# Shaping a minibinder against glutamyl-Q tRNA(Asp) synthetase

Our target was glutamyl-Q tRNA(Asp) synthetase from Neisseria meningitidis serogroup B: MYTGRFAPSPTGLLHIGSLLTAVASYADARAHGGKWLIRMEDLDPPREMPGAASHILHTLEAFGFEWDGEVAYQSRRYALYEETLCRLKTAGLVYPCHCSRKDWQAGARRGADGFVYNGRCRHPGQRPALQGKQPAWRIRVPDRIIGFSDGIVGGYAQNLARDIGDFVLLRADGYWAYQLAVVADDAEQGVTHIVRGQDLLVSTPRQIYLQQCLDVPTPQYAHLPLLTNAQGQKWSKQTLAPALDLNRREQLLRQVFRYLKLPEAPETDRPAELLDWAVAHWDMDKVPKHAVTAP

We started from this 86-residue minibinder: SEEEQFALVVRQNTSLMAANGISQEEIDKWMKMRFKDFVEEDDLDEELEKILDLLLEFVRAVAKDPNSQRAKELEQEFVEKLKAHQ

The predicted pose of the binder on its target:
């Protein structure tokens, strides 16, 4: 059964970029007669905006969205992430890292998503003295290509060793890394289809590798174009994107529909009817592959 | 401008937090963190600390009454000072 989800982080309020993701993921799920889940990705408490999680849900309701089942909160799922890391430890795939970010990044080369970790802590005898309360935990990545066919972008691949390096699953400050949590949750919740922003395309081969290591299914992926202003800056940046104006719900939905290349909906003042229109006319093949300028 | 967009987001977030009963202490702490993210500095110099003080005055005015003339004046002053720093 098609199971999709919308997984916002409550580090701010929903904006036009997050509305685009919510509409597209909702429409794709409902067009397939599937479920659409909500997961609150509240993994980074210091950066979370107080009250944002509740406001996000209120905003989704005001725009006419209906989701299936209970809202999942990553802050209440740490036992799952601990179990997942433990499985990777038992398989010999992870190691403690004692390196400070500043020290190891000095002289490091850049890859597809920032600096590539040099692998020093792969070797127990090379680990520096533990500087903090606890180590980070990194996963050993293979020197091989991991690729997939994205429903919007098409073919995408990385060599994990060359392009990414051994990445963090549990941070030294004790917070779980996005890469581990998202894979564990999507598997446990039976998510089959992931429709999300292209800012996460670069993370996808890491997530596929984790799915392979955990012997869990790999979802189908589709990565939506980012919205940019006239200067090419992303509208989705938390510090710069205005919150959705709930007095302009119909106008904002129609604006999102134009970005997604949906046909113009008939006149209505009911957001739920606009969402039904999006479902009825949803066509992933028409979604633009590259960034869309939003005035 | 980016400074104007940041101020708009600050106004919106402050209004929401205040309406939901979030303490001024928590609002100020969160806004300080967001300001550091915007200027991309963990350690603020003397000039940025003065701009932060102005931001927090703006935040406090918005929390009290988001549509007050005082909030509007502080927003404009904050944006002008932040633009001049860039």
């Amino acid at each position: 059964m098609y199971t999709g989800r919308f997984a916002p982080s409550p580090t701010g309020l929903l904006h036009i970029g997050s509305l685009l993701t919510a509409v597209a993921s909702y429409a794709d799920a409902r067009a397939h007669g599937g479920k659409w889940l909500i997961r609150m990705e509240d993994l980074d408490p210091p950066r979370e905006m107080p009250g944002a999680a509740s406001h996000i849900l209120h905003t989704l309701e005001a725009f006419g969205f209906e989701w299936d089942g209970e809202v999942a909160y990553q802050s209440r799922r740490y036992a799952l992430y601990e179990e997942t890391l433990c499985r990777l430890k038992t398989a010999g795939l992870v190691y403690p890292c004692h390196c400070s970010r500043k020290d190891w990044q000095a002289g490091a080369r850049r890859g597809a998503d920032g600096f590539v970790y040099n692998g020093r802590c792969r070797h127990p005898g090379q680990r520096p003295a533990l500087q903090g309360k606890q180590p980070a935990w990194r996963i050993r990545v293979p020197d091989r290509i991991i690729g997939f066919s994205d429903g919007i972008v098409g073919g995408y691949a990385q060599n994990l060793a060359r392009d990414i390096g051994d990445f963090v699953l549990l941070r030294a400050d004790g917070y779980w890394a996005y890469q581990l949590a998202v894979v564990a949750d999507d598997a446990e919740q039976g998510v089959t289809h992931i429709v999300r922003g292209q800012d996460l395309l670069v993370s996808t081969p890491r997530q596929i590798y984790l799915q392979q290591c955990l012997d869990v299914p790999t979802p189908q992926y589709a990565h939506l174009p980012l919205l940019t202003n006239a200067q090419g800056q992303k509208w989705s940046k938390q510090t710069l994107a205005p919150a959705l104006d709930l007095n302009r719900r119909e106008q904002l939905l129609r604006q999102v529909f134009r970005y997604l290349k949906l046909p113009e909906a008939p006149e209505t003042d009911r957001p739920a009817e606009l969402l039904d229109w999006a479902v009825a006319h949803w066509d992933m093949d028409k979604v633009p592959k590259h960034a869309v300028t939003a005035p | 401008s980016e400074e104007e967009q940041f101020a708009l987001v600050v106004r919106q977030n402050t209004s929401l937090m205040a309406a939901n009963g979030i303490s001024q202490e928590e609002i100020d702490k969160w806004m300080k963190m967001r300001f550091k993210d915007f200027v991309e500095e963990d350690d603020l110099d003397e000039e940025l600390e003065k701009i932060l003080d102005l931001l927090l005055e703006f935040v406090r005015a918005v929390a009290k009454d988001p549509n007050s003339q005082r909030a509007k004046e502080l927003e404009q002053e904050f944006v002008e000072k932040l633009k001049a720093h860039q």

The site was mostly loops. On one side, target M49 and P50 offered a nonpolar patch, with L13, H55 and R47 nearby. On the other lay the target loop from T239 to A243. The binder met both with its first two helices. All the structures and binding outcomes you will meet here were computed, not measured.

A script chose the mutations, applying each trial to the best design so far, which I'll call the template.

## Trial 1: L16F

We began in binder helix 1, where L16 rested against target L13, M49 and H55. With L16F, predicted affinity increased. The ring kept those partners and reached target G51, so it probably covered the patch more fully. Binder Q5 also gained a hydrogen bond to the backbone of target L240. This became the template.

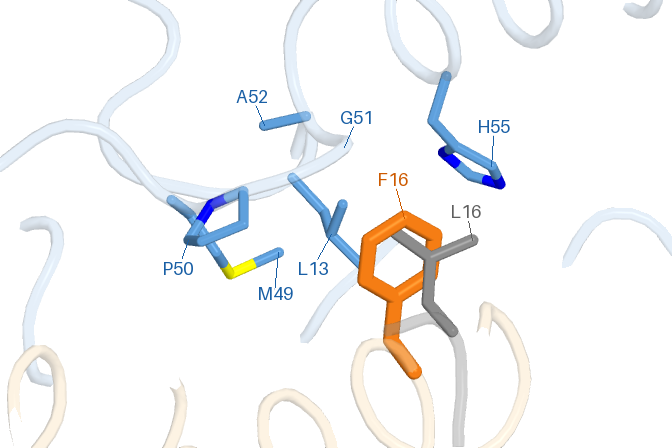
L16F, with the old side chain in gray, the new one in orange, and target residues including L13, M49, G51 and H55 in blue. In every panel, a dashed line is a polar contact in that particular model; the discussion ignores those that don't recur across predictions.

## Trial 2: M33G

M33G removed a helix 2 side chain that lay against target P46 and R47. The result was a predicted loss, and M33 stayed. Glycine made no lasting contact, and its flexibility may also have loosened the helix.

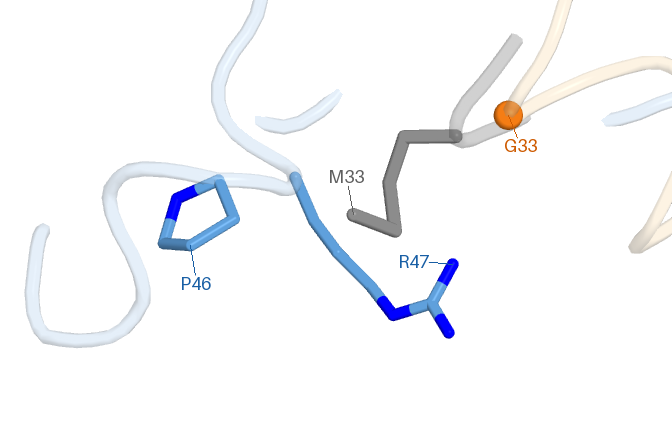
M33G beside target P46 and R47.

## Trial 3: V9A

Binder V9 touched target T239, L240 and A241. What did V9A do? The modelled interaction got much weaker, so valine remained. Alanine reached only L240, and binder E2 and Q5 lost hold of that residue, although W30 and R34 now met it. Valine's branches apparently helped seat helix 1 on this loop.

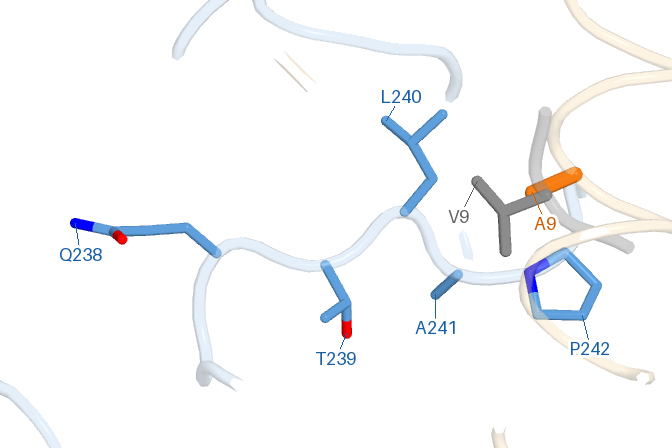
V9A and the target loop from Q238 to P242.

## Trial 4: W30Y and M33Q

Next, W30Y and M33Q arrived together. Binder W30 had hydrogen-bonded to the backbone of target R47 and E48 and leaned on M49 and P50, while binder M33 touched target P46 and R47.

The pair was predicted to stabilize the complex, and both entered the template. Y30 lay along target R47 through P50 and hydrogen-bonded to the backbone of T11. Q33 kept only R47, and binder E2 left target Q233. Tyrosine's hydroxyl plausibly suited the exposed loop backbone, but we cannot credit either mutation alone.

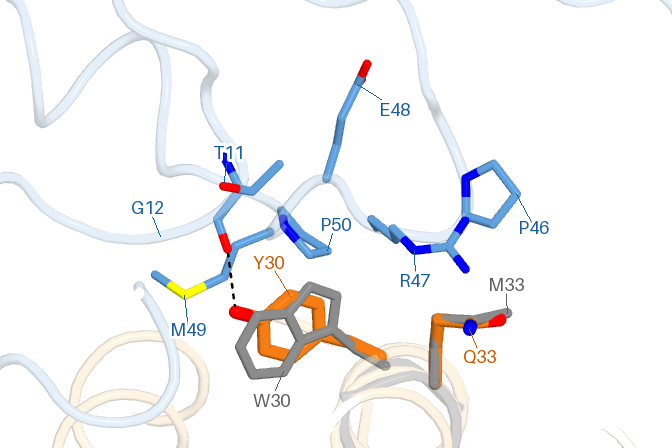
W30Y and M33Q with target T11, G12 and P46 through P50.

## Trial 5: D42E

D42E lengthened a binder loop residue that had no consistent target partner. Predicted affinity was essentially unchanged, and the template kept D42. Glutamate did form a salt bridge with target R47, but the costs of shedding water and ordering a longer side chain may have offset it.

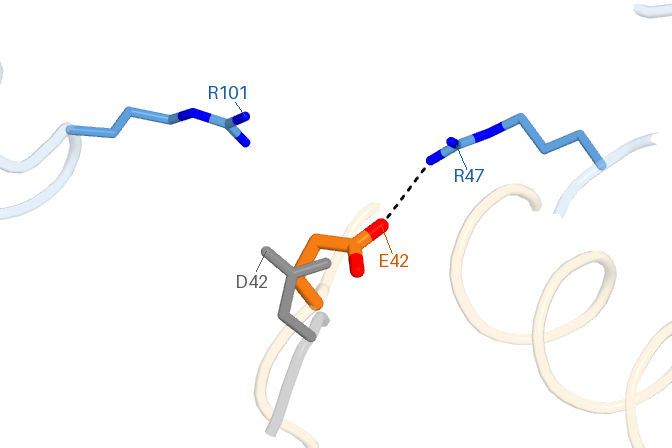
D42E with target R47 and R101.

## Trial 6: V10T

V10T replaced a methyl group with a hydroxyl at a helix 1 position lacking any persistent target contact. It was superior by the score and was carried forward. Threonine made no such contact either, although binder R34 gained a hydrogen bond to the backbone of target T239. The effect may have been indirect; the local contacts did not explain it.

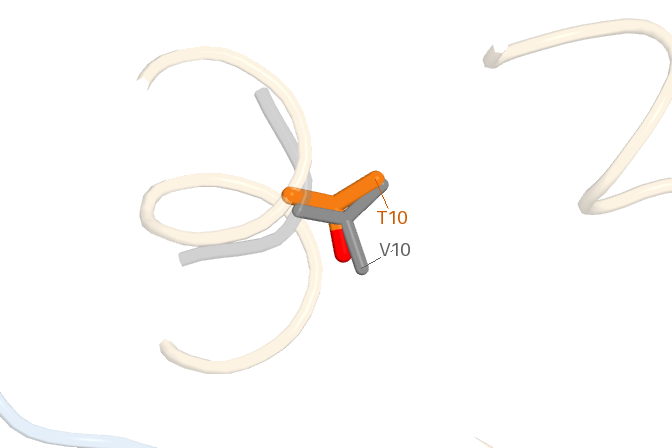
V10T, with no target residue near enough to draw.

## Trial 7: E2I

Binder E2 sat against target L240, and E2I made it nonpolar. The modelled interaction held about level, so E2 stayed. Isoleucine touched the same leucine, suggesting that extra hydrophobicity offered little at this tip of the helix.

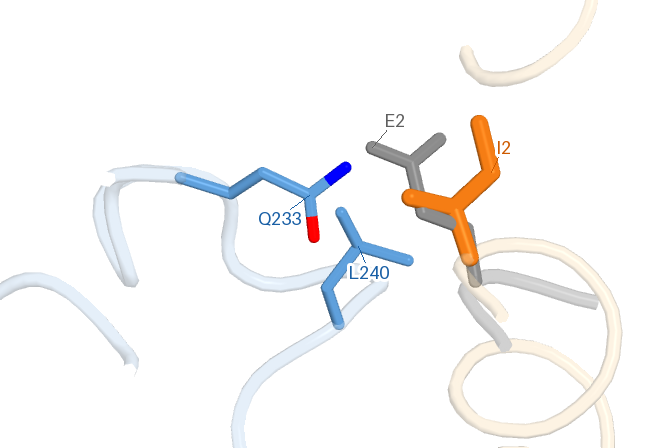
E2I near target Q233 and L240.

## Trial 8: Q5N and Q33G

Q5N shortened a binder residue touching target L240, while Q33G removed the side chain on target R47. Predicted affinity decreased, and neither was kept. N5 retained L240 and hydrogen-bonded to target Q233, but G33 lost its contact. Binder R34 gave up its bond to target T239 and came near the like-charged R47. Given trial 2, glycine was a likely contributor, though the effects were not separated.

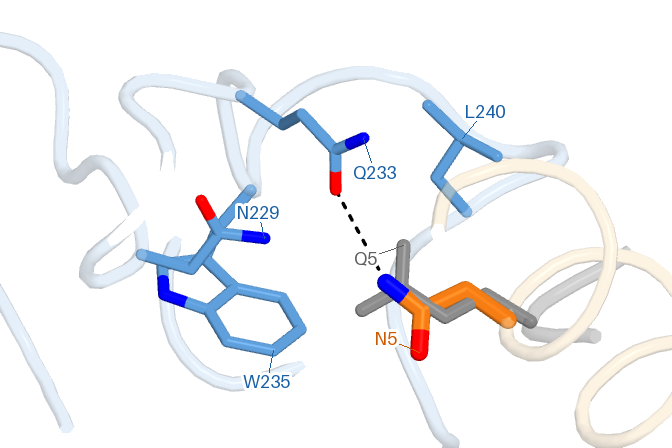
Q5N with target N229, Q233, W235 and L240.

## Trial 9: I22M

In the loop between the binder's first two helices, I22 touched target P50. I22M exchanged one nonpolar side chain for another. It brought a large predicted loss and was discarded. Methionine still met P50, but binder M17 no longer did, and R34 lost its hydrogen bond to target T239. Perhaps a compact, branched residue organized this corner better than a long, flexible one.

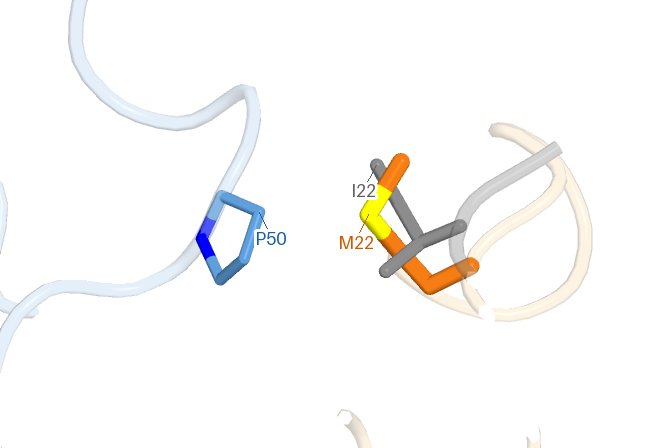
I22M beside target P50.

## Trial 10: Q12V

Q12V replaced a binder glutamine that hydrogen-bonded to the backbone of target A243. The mutation was predicted to destabilize the complex, so Q12 remained. Valine found no regular partner, and binder L8 slipped off target P242. The long polar side chain had probably helped tether helix 1 to that loop.

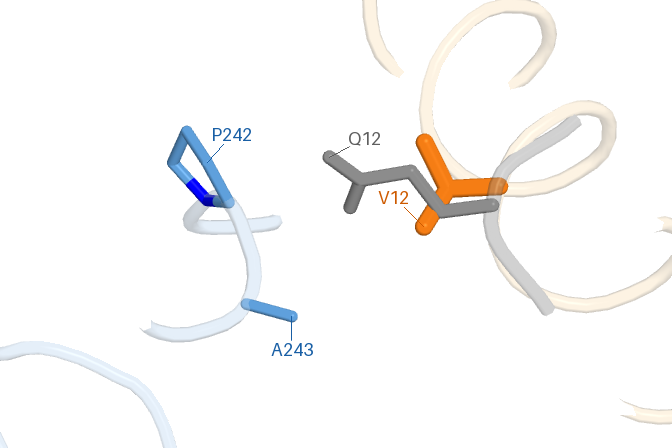
Q12V with target P242 and A243.

## Trial 11: Q33M and R34M

Q33M and R34M changed two neighbors in helix 2. Q33 had touched target R47, while R34 lay against target T239 and bonded to its backbone. The pair was inferior by the score and was dropped. M33 reached target P46 and R47, and M34 still touched T239, as binder F6 and F38 now did. The added packing may not have repaid the lost arginine hydrogen bond, but either mutation could have been responsible.

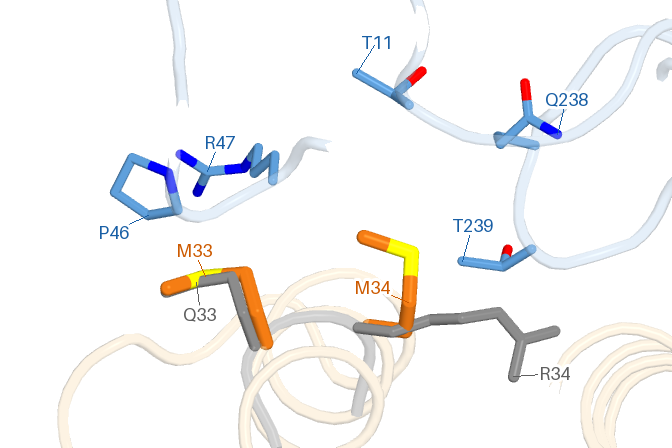
Q33M and R34M among target T11, P46, R47, Q238 and T239.

## Trial 12: Y30V

Y30V returned to the binder ring that spanned target R47 through P50 and bonded to the backbone of T11. The modelled interaction got weaker, and tyrosine stayed. Valine only grazed E48 and P50, and binder M17 lost P50. Binder R34 picked up a bond to the T11 backbone, but that apparently could not replace a broad aromatic surface.

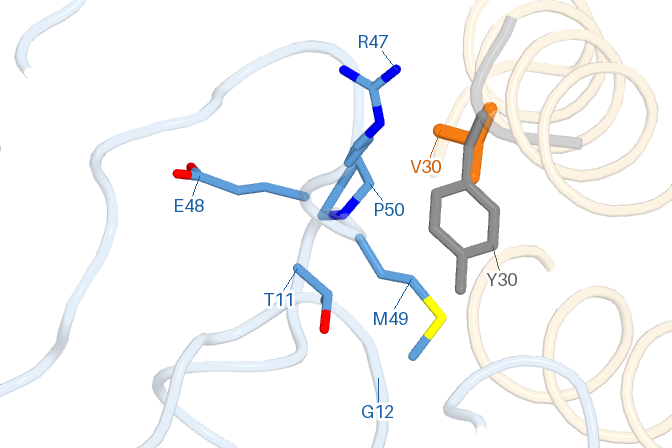
Y30V with target T11, G12 and R47 through P50.

## Trial 13: F16W

F16W enlarged the binder ring facing target L13, M49, G51 and H55. Predicted affinity hardly moved, leaving F16 in the template. Tryptophan had the same partners, so phenylalanine may already have covered the useful surface.

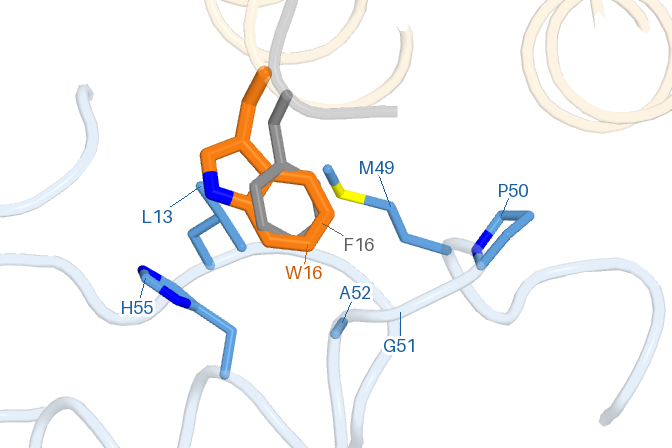
F16W facing target L13, M49, G51 and H55.

## Trial 14: E2N and I22V

E2N and I22V shortened binder residues touching target L240 and P50, respectively. There was no clear predicted gain or loss, and the template stood. Both contacts survived. Valine branches close to the backbone as isoleucine does, which fit our reading of trial 9, though it was not tested alone.

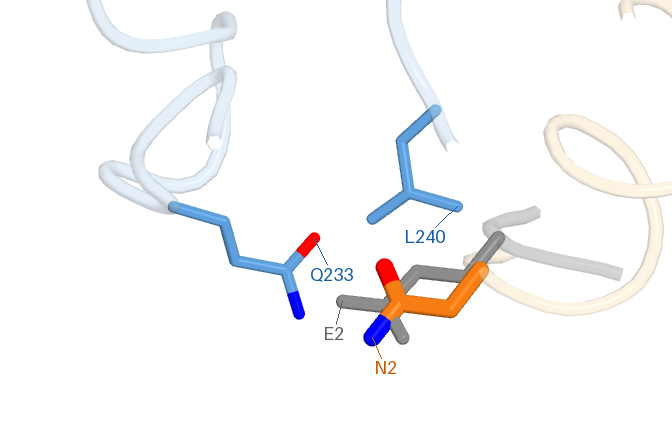
E2N near target Q233 and L240.

## What this target wants from a binder

The best design carried L16F, W30Y, M33Q and V10T. It was far superior to the start by the score, and its interface was predicted with confidence.

Here is its sequence: SEEEQFALVTRQNTSFMAANGISQEEIDKYMKQRFKDFVEEDDLDEELEKILDLLLEFVRAVAKDPNSQRAKELEQEFVEKLKAHQ

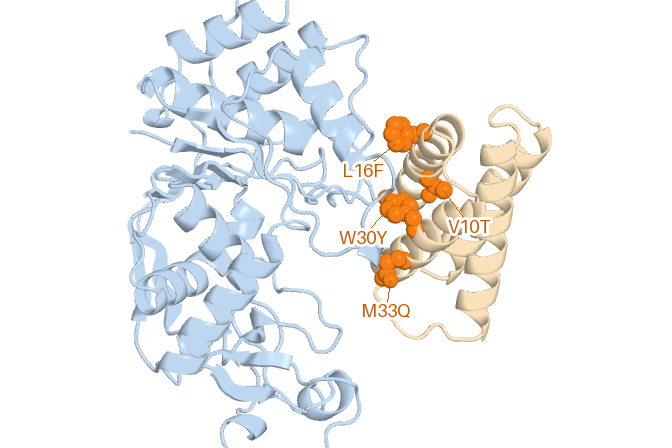
The final complex, with the target in pale blue, the binder in pale orange and the mutated side chains as orange spheres.

So what did the predictions favor? Around target M49 and P50, they favored aromatic binder residues: phenylalanine or tryptophan at 16, and a ring able to hydrogen-bond to backbone at 30, with the best design pairing Y30 with Q33 against target R47. Position 22 appeared to need a branched nonpolar side chain.

Along the target's T239 to A243 loop, they favored valine's bulk at binder position 9 and long side chains that bonded to backbone, namely Q12 and probably R34. Threonine was preferred to valine at 10, for reasons that remained unclear.

They argued against alanine at 9, valine at 12 or 30, methionine at 22 and glycine at 33, and were indifferent to the mutations tried at 2 and 42. An extra contact, even a salt bridge, did not guarantee a predicted gain.